# Reading a nanobody interface on a CdiI immunity protein

The nanobody in this tutorial covers a largely helical surface of a CdiI immunity protein domain-containing protein from Paenibacillus. The site combines aromatic and aliphatic side chains with charged ones, and includes loop residues whose backbone is open to hydrogen bonding. All structures and binding outcomes here are predictions from modeled complexes, not measurements.

Target sequence: MEYKKKISLYKLDVEGELNVSPFEYLDTFAIRSELHRSRDQLKQCDLQLIQYCDQQLLNRIEEFYSYIAEIYSFNDSKKPLEEWWWHLDRVVAGELIVELDK

Starting nanobody: QVQLQESGGGLVQAGGSLRLSCTTSGRTSTLAVLSWFRQAPGEEREFVGAIYWGDGSTDYADSVKGRFTISRDNAKNTFYLQMNSLKTEDTAVYYCAAGFNDNPTKDKPYAYWGQGTQVTVSS

A model of the two together, with the target as the first chain:
Amino acid sequence: MEYKKKISLYKLDVEGELNVSPFEYLDTFAIRSELHRSRDQLKQCDLQLIQYCDQQLLNRIEEFYSYIAEIYSFNDSKKPLEEWWWHLDRVVAGELIVELDK
Amino acid sequence: QVQLQESGGGLVQAGGSLRLSCTTSGRTSTLAVLSWFRQAPGEEREFVGAIYWGDGSTDYADSVKGRFTISRDNAKNTFYLQMNSLKTEDTAVYYCAAGFNDNPTKDKPYAYWGQGTQVTVSS
């Protein structure tokens, strides 16, 4: 139940228009980090849905990066590189290659 | 979301000390910085100091260096501003704020703010 609500929030944000505060997407990235830390407890269908959401984010990566960068300094992020959503500057530049799990 | 609540404000004589608290709750695991700001009537909000989540390093405005100290109690999700050698010009509403940026964020906005606590320093 709790994980499905978190996935639904992530899905809403990556599929929607960028018409809310950029801080909302940092909250969403915090949710994505929680899902990552709990990945061993997730069902396969939940992991697949997260991968779908990750792909939607990646398809629009420059748009999200530009919008969020107004209030977040990606280049100063000390978060783990495996949590690539905290390092969109490197993803956009091609310096960090994101490989989605299968 | 994150909620911040300040406490510990009050009236104190110049030269005295006061300790403010900022209690944090909610989704705090990815926050990178907590800062104290203050605002006197009719003035712009002023940076006081910051503590960084990762290494516990601190930064202070020149006007308070050596007199104010920020610390963290992880067991209680609480941050403190210890204010010593208080001056009348320290009179203000004090706010805590929390953000996601891992380095000095004076030029980037903070995501969450408390409601503020009044500090009044009398001569």

Target residues are always labeled as such; all others belong to the nanobody, numbered sequentially along its chain. In CDR1, R27 forms a salt bridge with target E34, and T30 rests against target A30 and W86. In CDR3, F100 sits among target L26, Y72 and W86, residues 101 to 103 follow the target stretch from I71 to K78, and P109 and A111 cover target F23. This design is the current lead as we begin.

## 1. N101S/Y112F

The predicted grip of the N101S/Y112F variant on the target loosens. In the lead, N101 hydrogen-bonds to the backbone of target I71 and S73, and Y112 to target D27. Serine has less reach and phenylalanine lacks the hydroxyl, so either could be responsible, but the variant has no reliable pose to inspect.

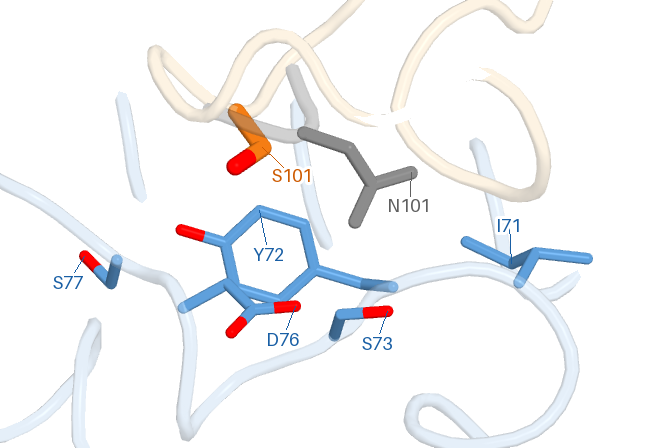
N101S near target I71, Y72 and S73, with the old side chain gray, the new one orange and target residues blue. Throughout, dashed lines are the polar contacts of just the one model drawn; the text follows the consensus of the predictions, so the two can differ.

## 2. N103W

In this model, N103W appears to leave the nanobody worse at binding. N103, in CDR3, lies against target D76. The variant's placement is uncertain, but a bulky indole plausibly makes a poor neighbor for that small, charged residue.

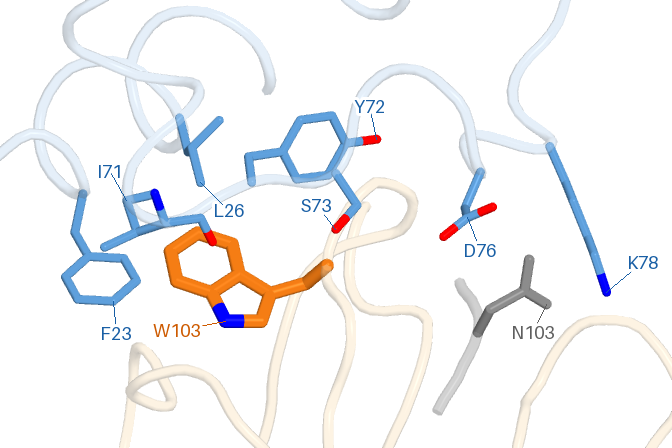
N103W overlaid on the lead's pose, near target S73, D76 and K78.

## 3. S29T/Y110S

The takeaway for S29T/Y110S is that predicted binding deteriorates. S29 hydrogen-bonds to target R37, while Y110 only grazes target F23. With no dependable pose, we can only suggest that the added methyl crowds CDR1, or that the lost ring helped support CDR3.

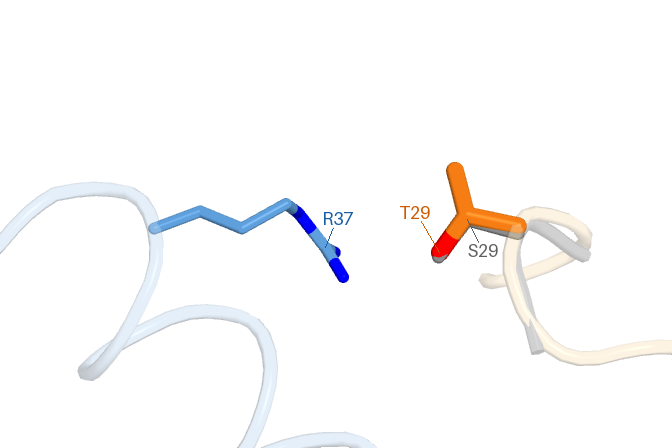
S29T overlaid on the lead's pose, beside target R37.

## 4. F100Y/N101D

Set against the current lead, F100Y/N101D roughly matches it in computed binding, so the lead stays. Tyrosine retains a ring for target L26, Y72 and W86, while aspartate removes the amide that can donate hydrogen bonds to the target backbone. The new contacts are unresolved, and a tie could mean either neutral or opposing effects.

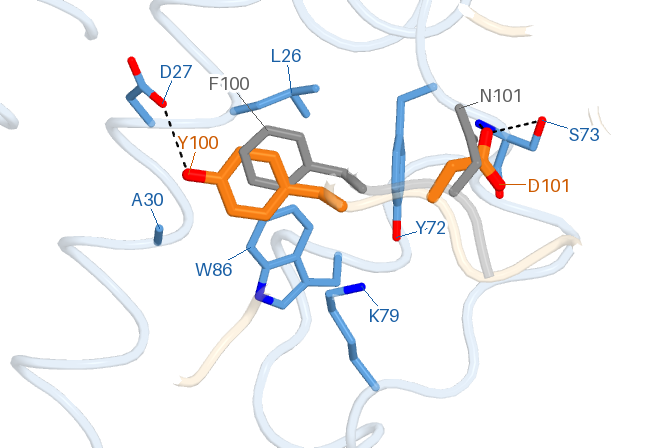
F100Y/N101D among target L26, Y72, S73 and W86.

## 5. N103S/P109R

With N103S/P109R, the modeled grip slackens. Proline presents a rigid, nonpolar ring to target F23 and I71, a role that flexible, charged arginine probably fills poorly. Serine may also lose touch with target D76, and no trustworthy pose separates these explanations.

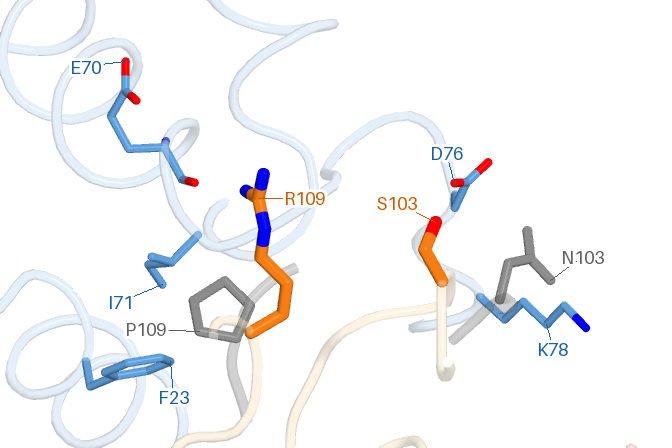
N103S/P109R overlaid on the lead's pose, near target F23, I71 and D76.

## 6. F100Y

F100Y alone appears, in the model, to make the nanobody far better at binding, and this variant becomes the current lead. The ring keeps its place among target L26, Y72 and W86, and the residue's backbone gains a hydrogen bond to target K79.

Target D27 changes partners, releasing Y112 for a salt bridge with R27 and a hydrogen bond with the backbone of framework residue Q1. R27 also comes near the like-charged target K6. The new hydroxyl has no clear partner, so it may act by shifting how the loops settle. Comparison with step 4 implies that N101D cancels this benefit.

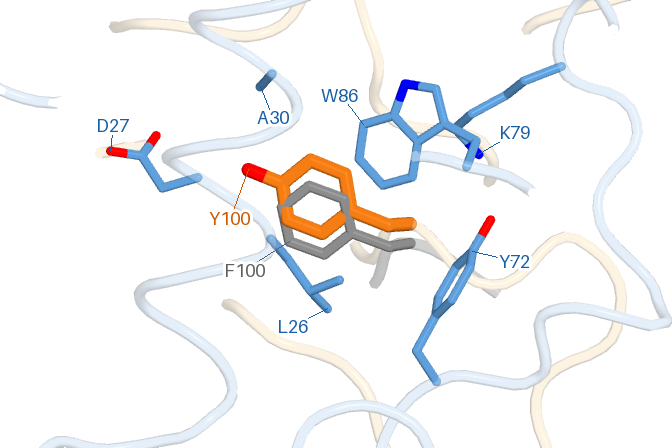
F100Y among target L26, D27, Y72, K79 and W86.

## 7. N103K/K108W

For N103K/K108W, the upshot is weaker predicted binding. K103 still touches target D76 but forms no salt bridge. W108 lies along target I71, Y72 and S73, giving up lysine's hydrogen bond to the backbone of target A69. Target D27 also trades Q1 and R27 for Y100 and Y112. The added bulk apparently does not repay these changes.

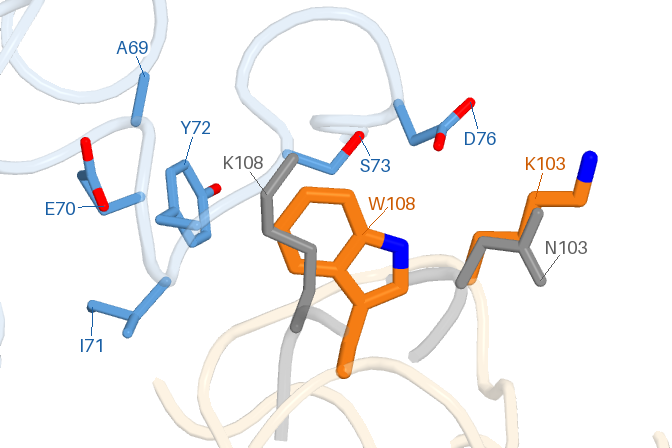
N103K/K108W near target A69, I71, Y72, S73 and D76.

## 8. Y100M/K108L

Y100M/K108L falls far behind the current lead in modeled affinity and yields no reliable pose. Methionine removes the ring that meets target Y72 and W86, and a leucine side chain cannot hydrogen-bond to target A69. Hydrophobicity alone seems insufficient at one or both positions.

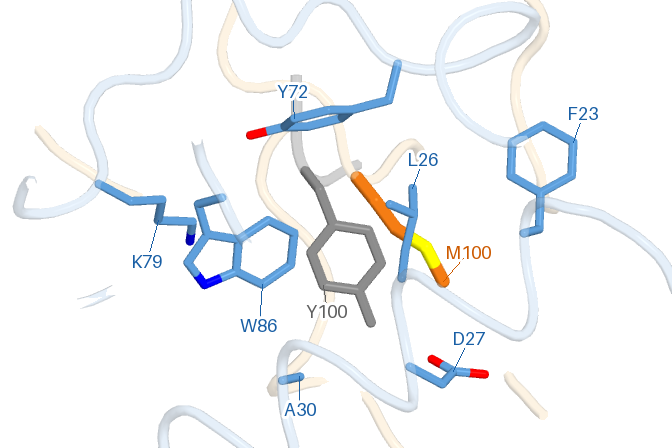
Y100M among target L26, Y72 and W86.

## 9. N101L

The computed grip of the N101L variant loosens sharply. Leucine is close to asparagine in size, but its side chain cannot hydrogen-bond to the backbone of target I71 and S73. Although the pose is uncertain, this single mutation suggests that the amide itself matters.

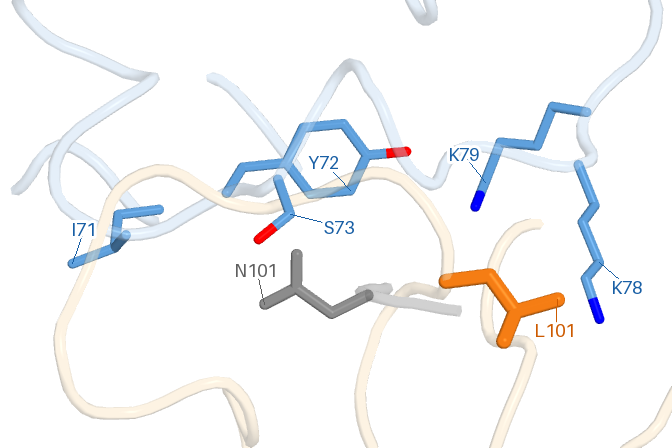
N101L overlaid on the lead's pose, beside target I71, Y72 and S73.

## 10. T30S/K108V

In this model, T30S/K108V appears to bind better, and both mutations join F100Y in the current lead. S30 stays against target A30 and W86 and makes a backbone hydrogen bond to target K79, which T30 lacks in the outgoing lead. V108 gives up lysine's contacts without finding steady replacements. Serine is thus the likelier contributor, though the pair does not isolate it.

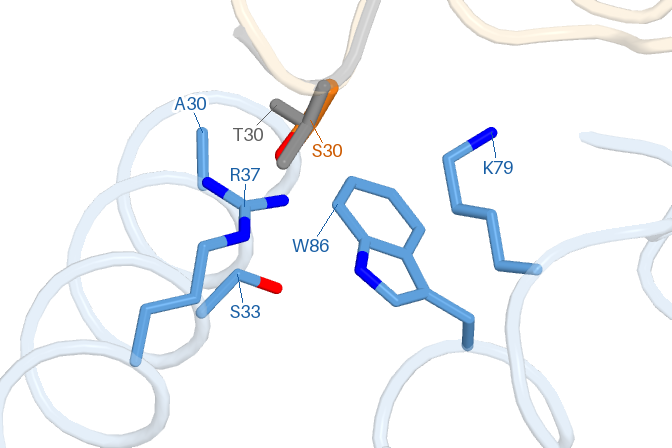
T30S near target A30, K79 and W86.

## 11. N103S/Y110A

The takeaway for N103S/Y110A is a steep drop in predicted binding. The lead's contacts here are modest, with N103 against target D76 and Y110 brushing target F23, and they do not explain so large a loss. CDR3 may lose its shape, but the variant cannot be placed with confidence.

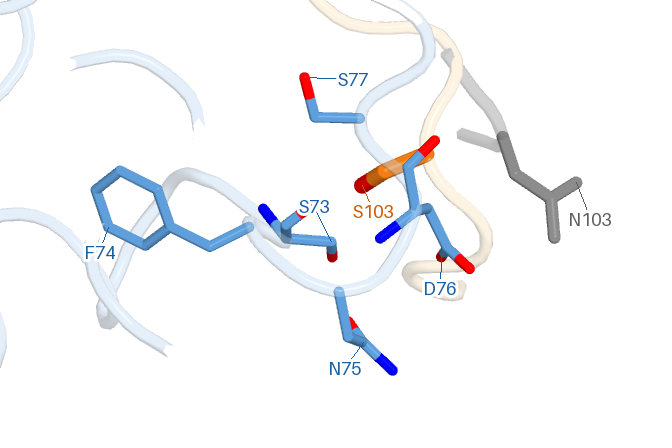
N103S overlaid on the lead's pose, near target N75, D76 and S77.

## 12. R27K/S30G

R27K/S30G is predicted to underperform the current lead by a wide margin. R27 forms salt bridges with target D27 and E34, whereas K27 merely skims target D27 and I31. G30 keeps the backbone bond to target K79 but loses the packing on target A30 and W86. Hydrogen bonds from Q1, S29 and Y100 also vanish, and a new salt bridge from K106 to target D76 apparently cannot compensate.

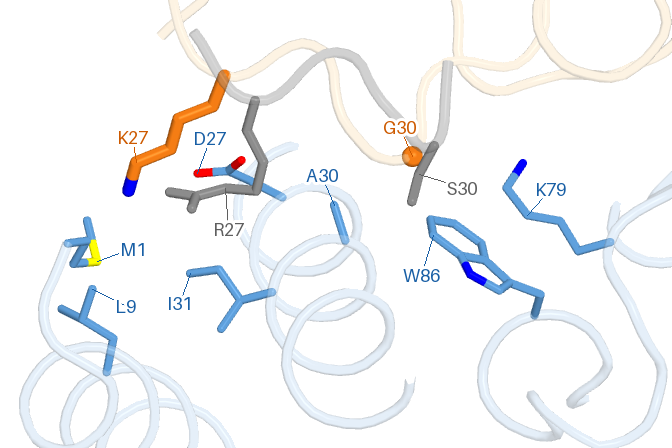
R27K/S30G near target D27, A30, I31, K79 and W86.

## 13. R27F/N101S

The modeled hold of R27F/N101S on the target is much weaker. F27 has no charge to offer target D27 and E34 and finds no stable contact. S101 loses the bonds to the target backbone and only brushes target Y72. Y100 and Y112 pick up target D27, but Q1 and S30 lose their backbone bonds.

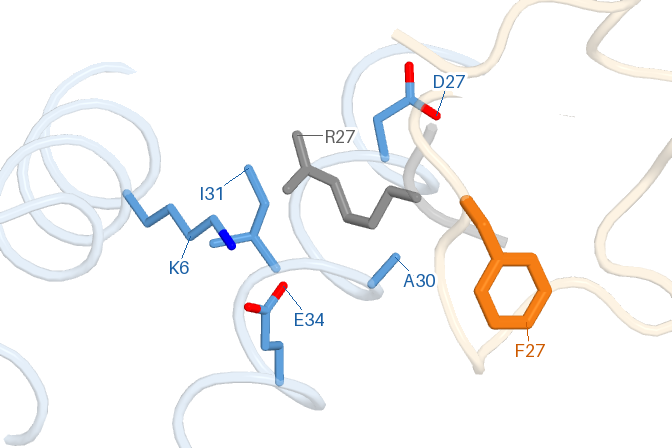
R27F near target D27, A30, I31 and E34.

## 14. S30T/Y112F

According to the model, S30T/Y112F leaves the nanobody far worse at binding. T30 still meets target A30 and W86 but loses the backbone bond to target K79, while F112 loses a marginal contact with target D27. As in step 10, threonine's methyl may disturb the backbone's position, although Y112F could share the blame.

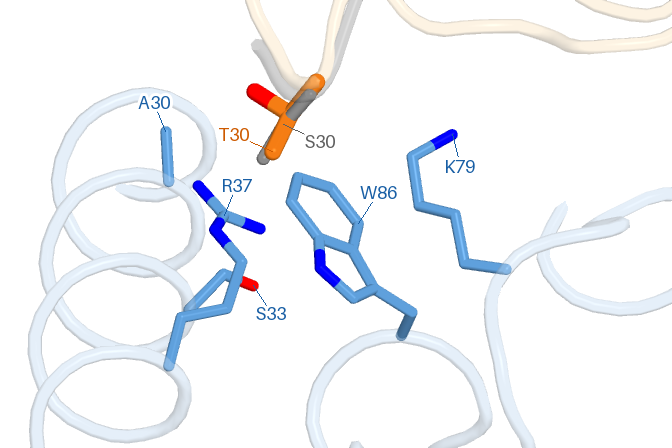
S30T near target A30, K79 and W86.

## 15. R27K

For R27K alone, predicted binding deteriorates greatly. Lysine keeps the salt bridge to target E34 and remains near target K6, but loses the bridge to target D27 and the packing along target A30, I31 and E34. Target D27 also leaves Q1 for Y100 and Y112. Since the charge is unchanged, arginine's longer reach and broad guanidinium group probably make the difference.

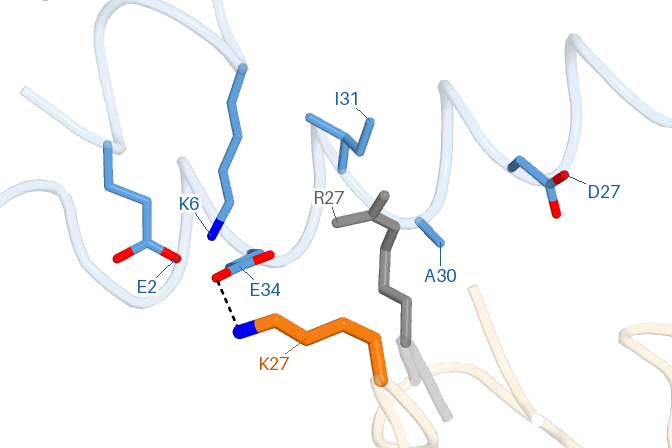
R27K near target K6, D27, I31 and E34.

## 16. D102E/Y110F

D102E/Y110F trails the current lead in computed affinity. E102 retains a salt bridge to target K79 and now touches target D76, but loses the hydrogen bond to the backbone of target K78. Y100 also loses its backbone bond to target K79. F110 grazes target F23 just as tyrosine does, so glutamate's extra length is the more visible suspect.

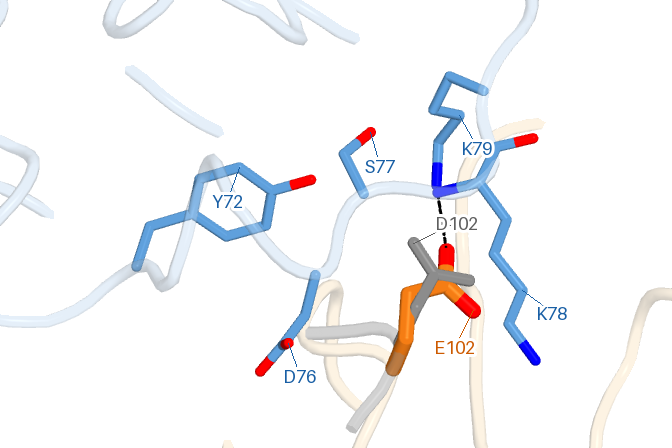
D102E beside target D76, S77, K78 and K79.

## 17. D102N/V108K

The predicted grip of D102N/V108K tightens, making it the current lead. Lysine returns to position 108, hydrogen-bonding to the backbone of target A69 and lying against target I71 and Y72. N102 gives up the salt bridge to target K79 and bonds to the backbone of target D76 instead of target K78, plausibly because an amide can donate a hydrogen bond.

Elsewhere, S29 gains a bond to target E34, while Y100 releases target K79 and N103 leaves target D76. Either mutation, or both, could supply the gain.

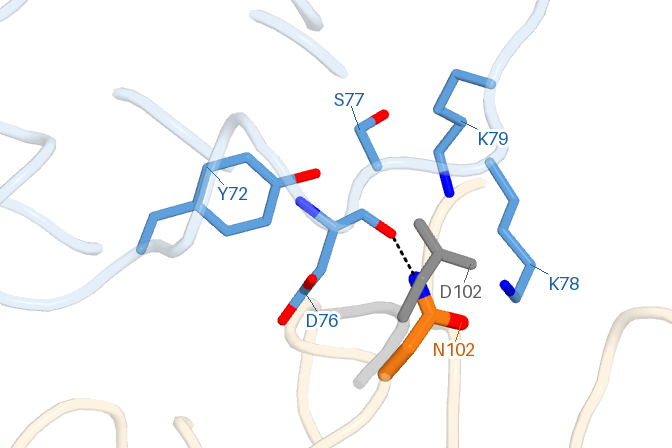
D102N beside target D76, S77, K78 and K79.

## 18. K108G

In this model, K108G appears to leave the nanobody far worse at binding, with no settled pose. Glycine removes the side chain that meets target A69, I71 and Y72. Yet valine is tolerated in step 10 without those contacts, so added flexibility in CDR3 may be part of the cost.

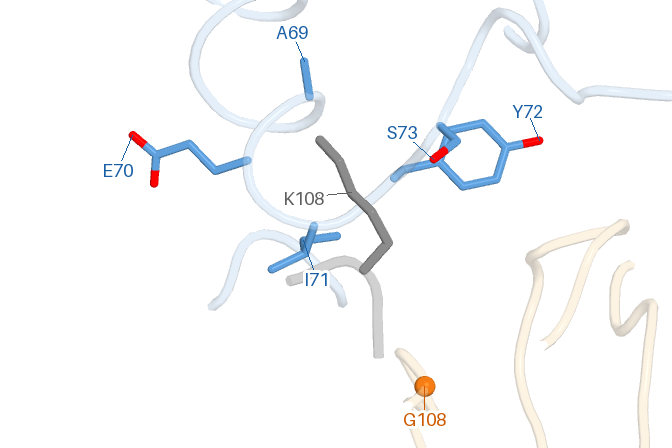
K108G overlaid on the lead's pose, near target A69, I71 and Y72.

## 19. S30T/N101S

The takeaway for S30T/N101S is much weaker predicted binding. The variant's geometry is uncertain, but earlier steps suggest that threonine endangers the backbone bond to target K79, while serine falls short of target I71 and S73.

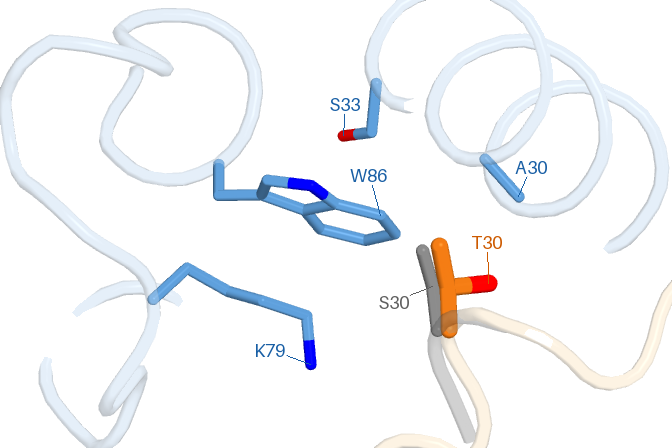
S30T overlaid on the lead's pose, near target A30, K79 and W86.

## The best design and what the target favors

The lead from step 17 ranks highest, with far better predicted binding than the start and a confidently modeled interface. It carries T30S/F100Y/D102N, with position 108 back at its starting lysine.

Final nanobody: QVQLQESGGGLVQAGGSLRLSCTTSGRTSSLAVLSWFRQAPGEEREFVGAIYWGDGSTDYADSVKGRFTISRDNAKNTFYLQMNSLKTEDTAVYYCAAGYNNNPTKDKPYAYWGQGTQVTVSS

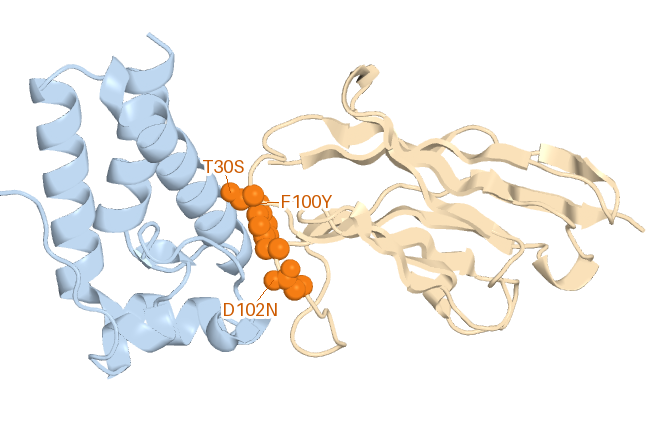
The final complex, with the target pale blue, the nanobody pale orange and the side chains that differ from the start as orange spheres.

The clearest predicted preferences come from single mutations: arginine at 27 to span target D27 and E34, tyrosine at 100 to sit among target L26, Y72 and W86, and asparagine at 101 to bond with the backbone of target I71 and S73. At 108, lysine reaches the backbone of target A69 and is strongly favored over glycine.

More tentatively, the paired mutations favor a small serine at 30 against target A30 and W86, asparagine at 102 beside the backbone of target D76, and proline at 109 over target F23 and I71.

The predictions argue against lysine at 27, replacing the amide at 101 and adding bulk at 103. They also counsel caution in shrinking Y110 or removing the hydroxyl of Y112, despite their light contacts. Overall, they favor an aromatic anchor flanked by polar side chains with the length and shape to reach the target's acidic residues and exposed backbone.